Nanobody design against a bacterial NifU domain protein

The target is a bacterial protein containing a NifU N-terminal domain, a family involved in iron-sulfur cluster assembly. Its sequence is: MDLDPVTWFDEHFRNPRHAGSLPADDIDVGTGRVEDARSGDVTRLQVRIDKVSREILDARFKAYGCSFTIASASFITDLVIGRKMVSALAITLDEINEALSLPVTKRYCAELARDAMQLAVVDYETKQDAKAHVISEQNR

The site is a mostly helical surface, and the binder is a nanobody that starts as: EVQLVESGGGLVQAGGSLRLSCVASGIDVSRGFLAWYRQPPGNERDWVATIAREDVDYADSVKGRFTVSRDNAKNTLYLQMNSLEPEDTATYYCWDIKHRIWGQGTLVTVSS

Structure prediction before any mutation:
């Protein structure tokens, strides 16, 4: 299967993967939201992570912005499902830019997606810390 | 205020070793989400390694040669670099994922 980078962009824009939401209040769901101040584009990503395997079980996005913002969010959610959360934190801008052939002026769209993913993972871990603290206090 | 300060760079012969340090303030390294990146001359920054809690991941190009570790008492992240190659020549940066803060970088030059 030969993948044309223009074809990957068109596919993710026209048929976004994993658009939608996860229940933000679930303990195993992390949410990250980033806004680009210049464009006003917004990318919000959510991940459900298994606490034992530390793998991303599901990912969803909502994005407001240009076609490249939508395609970047769609691409990263498709990319991270099945990965360890530490590997999702390591996704590079080049990985997104090259897969989608983003014009130089639109590379910030990949940055929004990468940043939102990283913040979603951090939010998940923050929830685990808070849960552990509450359980410790209840056992007193 | 979060601040990261890298050190330990220098000139080293191919096959040699260096240990880089990233001293943090304003965050707790033991609980941080931190990464090492490097920028070869004339190129963009490349990911090297990420540490998140107990999990560590490495770029394929450095696996088996580079090791990330922490010293919690010194609030410091380390990058131990062994079997250095000329291709490892770069400015190395520490990155705090949560706060989106870079250090100033430390230059590593590997001569053949």
């Amino acid at each position: 299967m030969d993948l044309d980078p223009v074809t990957w962009f068109d596919e993710h824009f026209r048929n976004p993967r994993h658009a939608g939401s996860l229940p933000a209040d679930d303990i195993d769901v992390g949410t990250g939201r980033v806004e680009d101040a210049r464009s006003g584009d917004v990318t919000r990503l959510q991940v459900r992570i298994d606490k034992v395997s530390r793998e991303i079980l599901d990912a969803r996005f909502k994005a407001y912005g240009c076609s490249f913002t939508i395609a970047s969010a769609s691409f990263i959610t498709d990319l991270v499902i099945g990965r360890k959360m530490v590997s999702a934190l390591a996704i590079t801008l080049d990985e997104i830019n090259e897969a989608l052939s983003l014009p130089v002026t639109k590379r910030y769209c990949a940055e929004l997606a990468r940043d939102a993913m990283q913040l979603a993972v951090v939010d998940y871990e923050t929830k685990q810390d808070a849960k552990a603290h509450v359980i410790s206090e209840q056992n007193r | 205020e979060v601040q990261l300060v890298e050190s330990g760079g220098g000139l080293v012969q191919a096959g040699g070793s260096l240990r880089l340090s990233c001293v943090a303030s304003g965050i707790d390294v033991s609980r941080g989400f931190l990464a090492w990146y490097r920028q070869p001359p004339g190129n963009e920054r490349d990911w090297v390694a990420t540490i998140a809690r107990e999990d560590v991941d490495y770029a394929d190009s450095v696996k088996g040669r580079f090791t990330v570790s922490r010293d919690n008492a010194k609030n410091t992240l380390y990058l131990q670099m062994n079997s250095l190659e000329p291709e490892d020549t770069a400015t190395y940066y520490c990155w705090d994922i949560k706060h989106r803060i870079w250090g100033q970088g430390t230059l590593v030059t590997v001569s053949s």

All structures and binding effects described here are computed predictions, and none is an experimental measurement. Residues are numbered sequentially along each chain, without an antibody numbering scheme.

At the start, binder Phe33, Trp47, Thr50, Ile97 and Lys98 cover a patch that includes target Val86, Leu89, Ala90 and Val122. Around it, binder Arg31 forms a salt bridge with target Asp129, Arg53 with target Glu125 and Asp129, Asp55 with target Arg54, and Arg100 with target Asp115. Each trial modifies the working design, the best so far, and is compared with it.

Trial 1 evaluates T50N/D57S/I97L, and the predicted effect on binding is strongly unfavorable. Beforehand, binder Thr50 rests on target Val86 and Leu89, Asp57 hydrogen-bonds to target Ser87, and Ile97 meets target Leu89 and Gln118. The variant cannot be placed reliably, so its contacts offer no explanation, and the swaps are dropped.

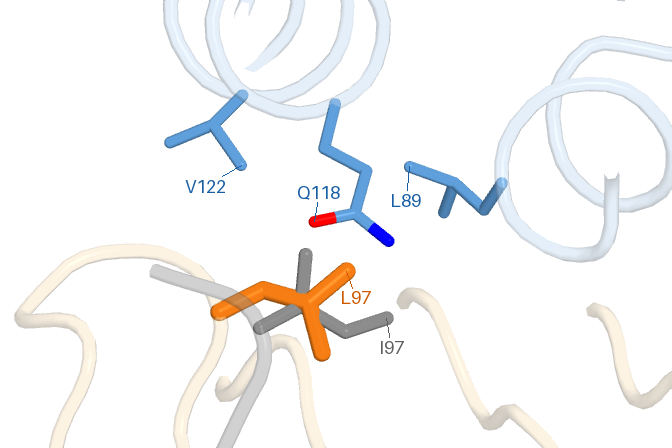
I97L near target Leu89, Gln118 and Val122, with the old side chain gray, the new one orange and target residues blue. Throughout, dashed lines are the polar contacts of just the one model drawn; the description keeps to bonds found in a majority of the models.

In trial 2 the swaps are F33H/T50W/R100A: predicted binding worsens sharply. No dependable binding arrangement emerges. Histidine is more polar than the phenylalanine lying against target Leu89, Val122 and Glu125, tryptophan is far bulkier than threonine, and alanine cannot pair with target Asp115. Any of these could contribute.

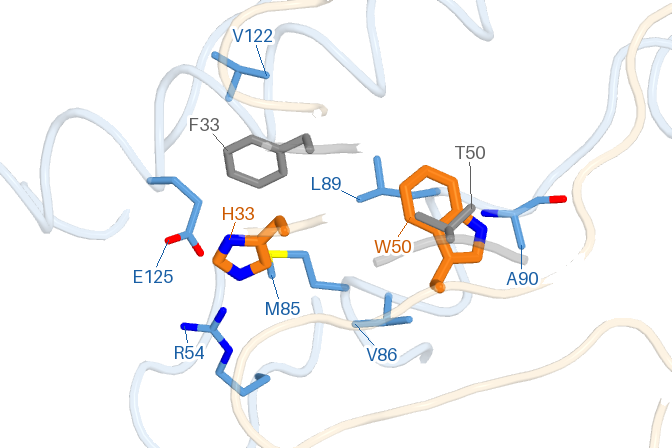
F33H and T50W with target Val86, Leu89, Val122 and Glu125.

Against the target, R31K/D55G in trial 3 makes for a worse predicted binder. Neither new residue holds a steady contact, so their salt bridges to target Asp129 and Arg54 are gone, along with the aspartate's packing against target Val86. Binder Thr50 also leaves target Leu89, and Arg100 loses its packing with target Asp115, suggesting a wider loosening.

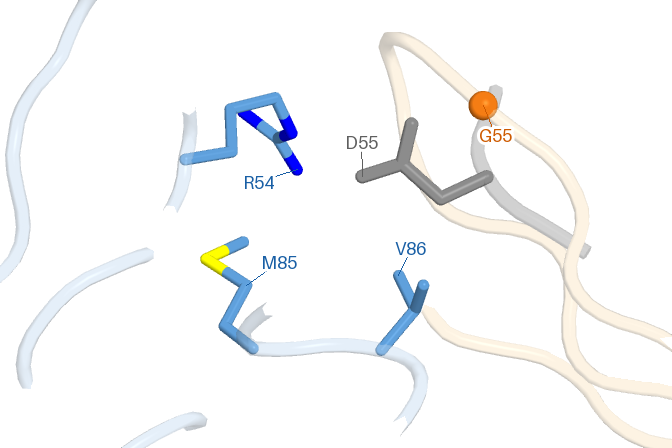
D55G with target Arg54, Met85 and Val86.

For R31K/A52F/R100W, evaluated in trial 4, the computed call is strongly unfavorable. Binder Ala52 only grazes target Arg54, Val86 and Leu89, but that need not mean there is room for a ring. Tryptophan also removes the charge that pairs with target Asp115. Both explanations are tentative because the variant's placement is uncertain.

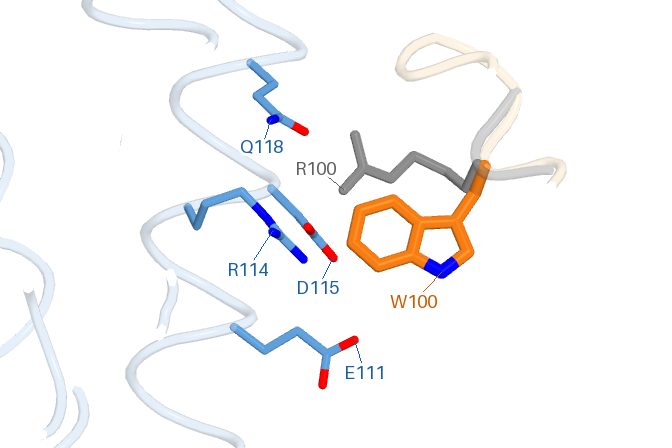
R100W, with the variant laid onto the earlier design's pose, near target Glu111, Arg114, Asp115 and Gln118.

Trial 5 concerns R31I/G32A/I97F: predicted binding improves greatly. Binder Ile31 gives up the salt bridge to target Asp129, and Ala32, like the glycine, makes no lasting contact. Phe97 meets target Leu89 and Gln118 as isoleucine did, and its broader ring may cover them better. A potentially repulsive approach between binder Asp46 and target Asp94 also disappears. No swap can be credited alone, and all three enter the working design.

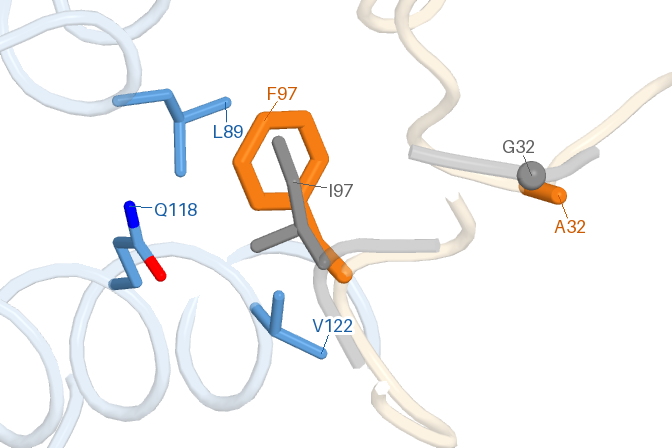
I97F and G32A with target Leu89, Gln118 and Val122.

In trial 6, T50R/F97Q is expected to make a much worse binder. Both original residues lie against target Leu89, and the variant finds no trustworthy pose. A long charged side chain and a polar amide are plausibly poor partners for that hydrophobic surface.

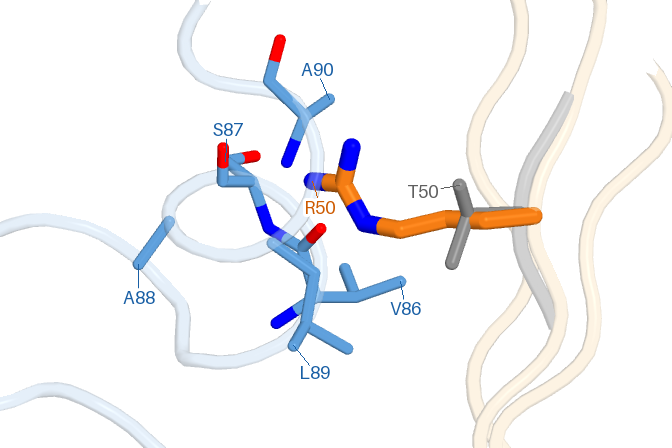
T50R, with the variant superimposed on the earlier design's pose, near target Val86, Ser87, Leu89 and Ala90.

Trial 7 assesses R53A/D55Y, and the prediction is strongly unfavorable. Binder Ala53 loses the salt bridges to target Glu125 and Asp129 and merely brushes target Arg54. Tyr55 lies against target Arg54 and Val86 but cannot form the aspartate's ion pair, and binder Ala52 loses its contact with target Val86. Aromatic packing apparently does not make up for the lost charge pairing.

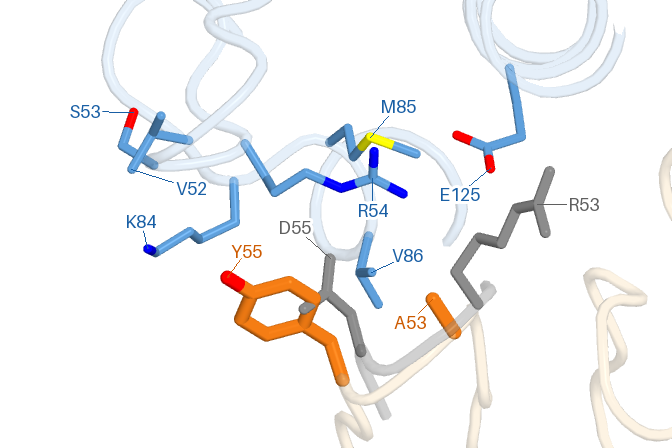
D55Y and R53A with target Arg54, Met85, Val86 and Glu125.

Trial 8 turns to T50Y/R53Y: modelled binding worsens greatly. Binder Tyr50 retains the threonine's partners, target Val86 and Leu89, while Tyr53 trades the arginine's salt bridges for packing against target Asp129. Binder Asp55 comes off target Val86 and sits near the like-charged target Glu125, and Phe33 and Ala52 also lose contacts. The added bulk may be shifting the binder on the site.

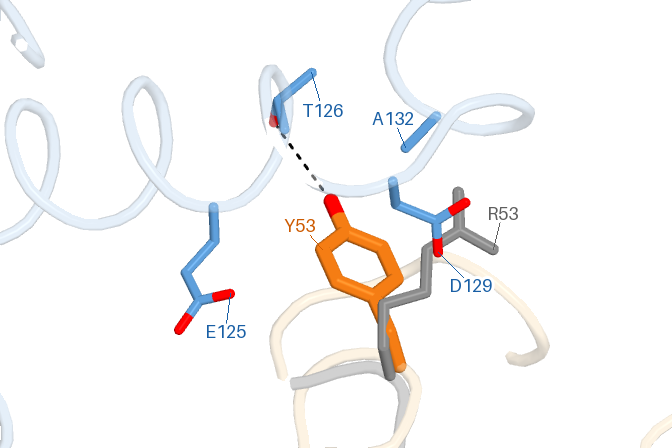
R53Y, with the old binder laid onto the new pose, near target Glu125, Thr126, Asp129 and Ala132.

F33Y/D55M, in trial 9, makes for a far worse predicted binder. Tyrosine adds a hydroxyl to a ring bordered by target Met85, Leu89, Val121, Val122 and Glu125, and methionine cannot form a salt bridge with target Arg54. Either a buried hydroxyl or the missing charge could be costly, but there is no reliable pose to check.

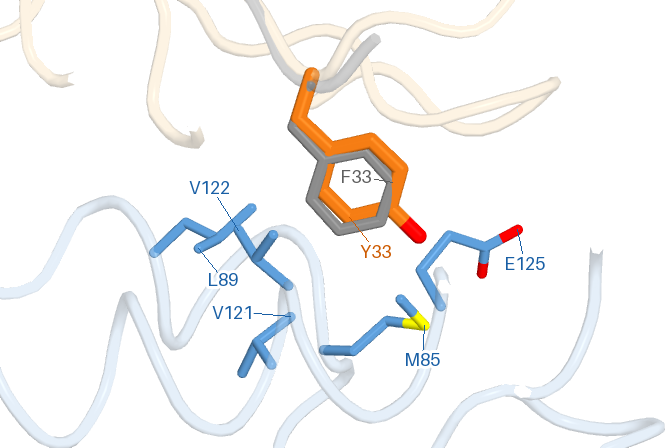
F33Y with target Met85, Leu89, Val121, Val122 and Glu125.

Trial 10 evaluates A52V/R53Y/V56T, and the computed call is favorable. Binder Val52 stays against target Val86, which position 56 still only skims. Tyr53 loses the arginine's salt bridges but keeps its packing against target Arg54 and Glu125 and hydrogen-bonds to the latter. Binder Glu54 gains a salt bridge to target Arg54, which may compensate, although Phe33 leaves target Val122 and Thr50 leaves target Leu89. All three swaps are carried forward. R53Y also appears in trial 8, so the accompanying swaps evidently matter.

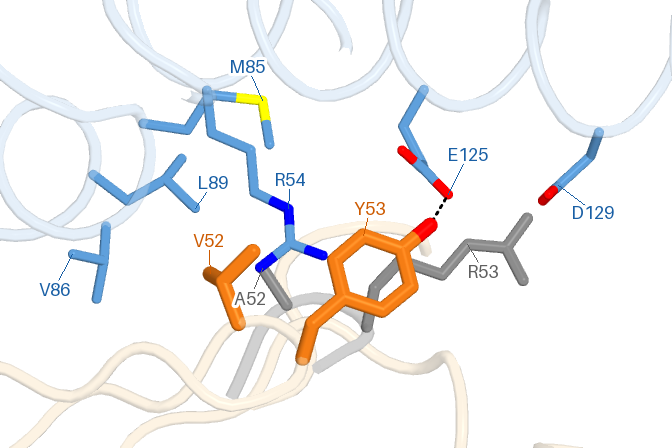
R53Y and A52V with target Arg54, Val86, Glu125 and Asp129.

In trial 11, F33I/K98E is predicted to give a worse binder. Binder Ile33 touches target Val122 and Glu125 but lacks the phenylalanine's contacts with target Met85 and Leu89. Glu98 still rests on target Val122, though a negative charge may be less suited to this acidic helix. The bridge from binder Glu54 to target Arg54 is also lost.

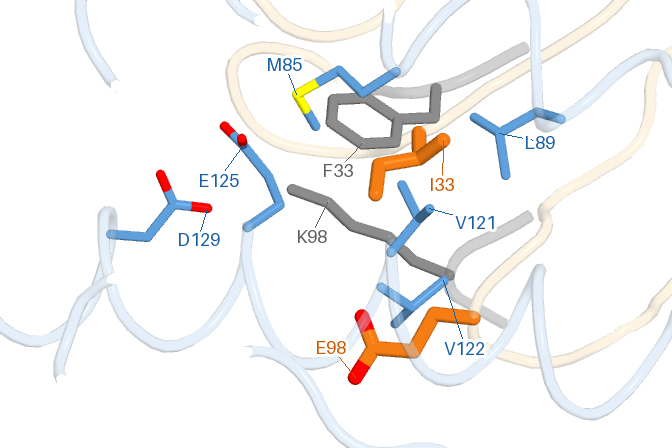
F33I and K98E with target Met85, Leu89, Val122 and Glu125.

The swaps in trial 12 are Y53H/F97A: predicted binding falls steeply. Alanine removes the ring covering target Leu89 and Gln118, and the shorter histidine may not reproduce tyrosine's hydrogen bond to target Glu125. The modelled complex is too uncertain to confirm either idea.

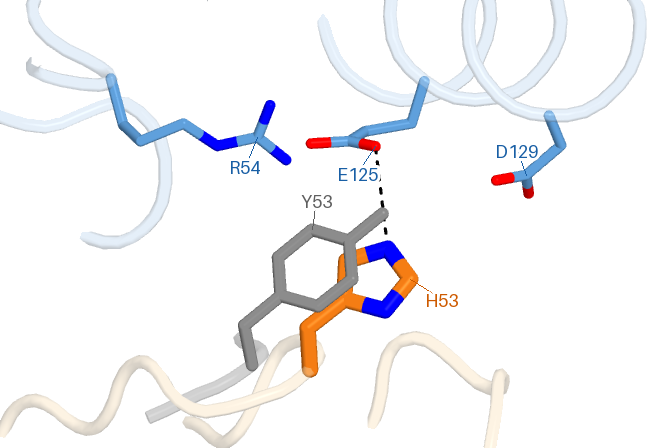
Y53H with target Arg54, Glu125 and Asp129.

Trial 13 tests Y53F/K98E, and the predicted effect is strongly unfavorable. Phenylalanine lacks the hydroxyl for bonding to target Glu125, and glutamate again reverses the charge beside target Val122. No convincing pose results. K98E is shared with trial 11, but neither trial isolates it.

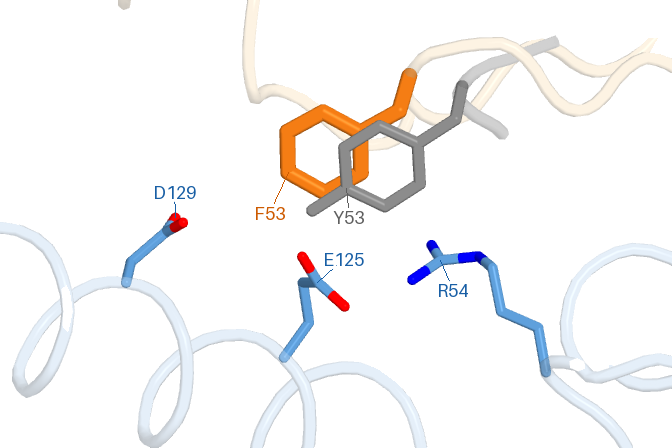
Y53F with target Arg54, Glu125 and Asp129.

Trial 14 concerns F33L/Y53K: predicted binding improves. Binder Leu33 gives up target Met85, keeps Leu89 and Glu125, and adds Val121 and Val122. Lys53 restores salt bridges to target Glu125 and Asp129, which may outweigh its closeness to the positive target Arg54. Binder Thr50 regains target Leu89, Ile31 settles against target Asp129, and Val52 moves from target Val86 to Glu125, while binder Glu54 loses its salt bridge. Both swaps join the working design.

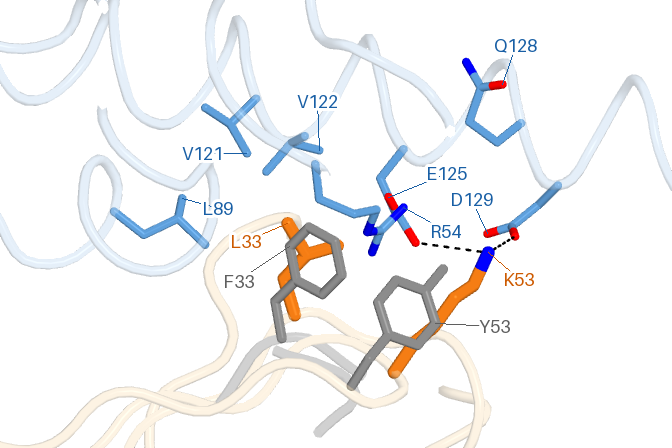
F33L and Y53K with target Arg54, Leu89, Val121, Val122, Glu125 and Asp129.

Against the target, T50E/K98G in trial 15 makes for a much worse predicted binder. Glutamate would put a charge against target Val86 and Leu89, and glycine removes the side chain lying along target Val122. With the variant's position unresolved, these remain chemical inferences.

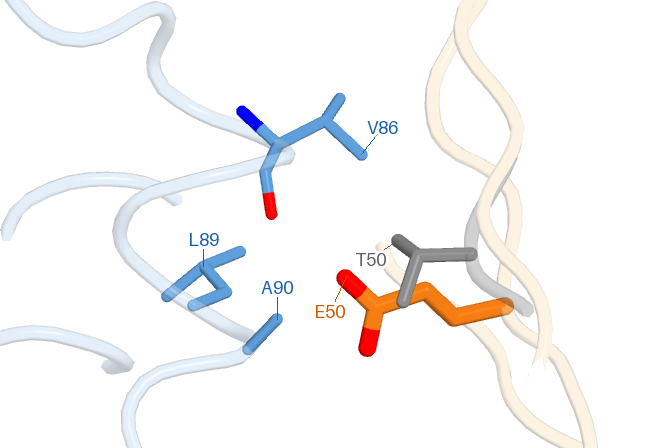
T50E with target Val86, Leu89 and Ala90.

Trial 16 evaluates T50Y/T56V/D57E, and the computed call is strongly unfavorable. Binder Glu57 preserves the aspartate's contacts, including the hydrogen bond to target Ser87, and Val56 remains peripheral. Tyr50 keeps target Leu89 but exchanges Val86 for Ala90, and binder Leu33 loses target Leu89. The large ring may disturb the central packing, and new contacts from binder Val52 and Lys53 to target Arg54 do not rescue the design.

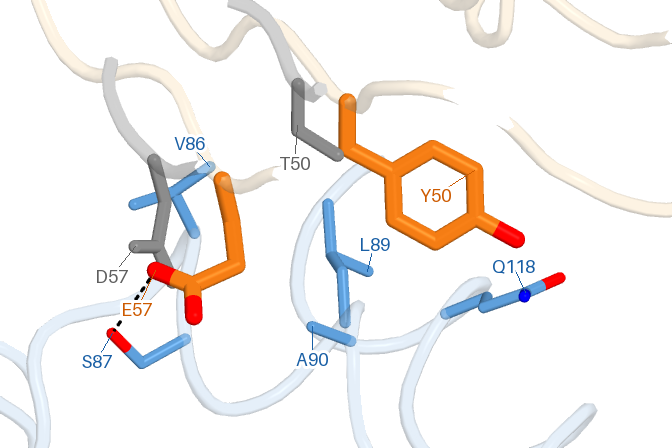
D57E and T50Y with target Val86, Ser87, Leu89 and Ala90.

The best design overall comes from trial 14 and carries R31I/G32A/F33L/A52V/R53K/V56T/I97F. It is predicted to bind far better than the start, with a confidently modelled interface. Its sequence is: EVQLVESGGGLVQAGGSLRLSCVASGIDVSIALLAWYRQPPGNERDWVATIVKEDTDYADSVKGRFTVSRDNAKNTLYLQMNSLEPEDTATYYCWDFKHRIWGQGTLVTVSS

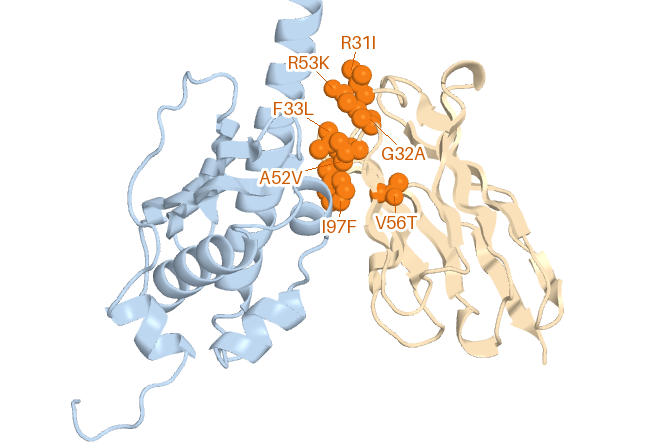
The final complex, with the target pale blue, the binder pale orange and side chains that differ from the start as orange spheres.

The predictions favor well-fitted hydrophobic side chains at the center of this site: binder Leu33 against target Leu89, Val121 and Val122, Phe97 against target Leu89 and Gln118, and compact Thr50 against target Val86 and Leu89. Binder Trp47 and Lys98 extend the cover to target Ala90 and Val122, respectively. At the rim they favor complementary polar partners: binder Lys53 for target Glu125 and Asp129, Asp55 for target Arg54, Asp57 for target Ser87, and Arg100 for target Asp115 and Gln118. A hydrogen-bonding tyrosine can serve at binder position 53 in some settings, and the salt bridge from position 31 appears dispensable.

The predictions disfavor every tested variant that replaces binder Thr50, whether with asparagine, an aromatic or a charged residue, and every one that removes or reverses the charge of binder Asp55, Lys98 or Arg100. They also go against designs with histidine, tyrosine or isoleucine at binder position 33, or leucine, glutamine or alanine at 97, which suggests that shape matters as well as hydrophobicity. Because every trial combines swaps, these preferences for individual positions are inferred from how the combinations fare.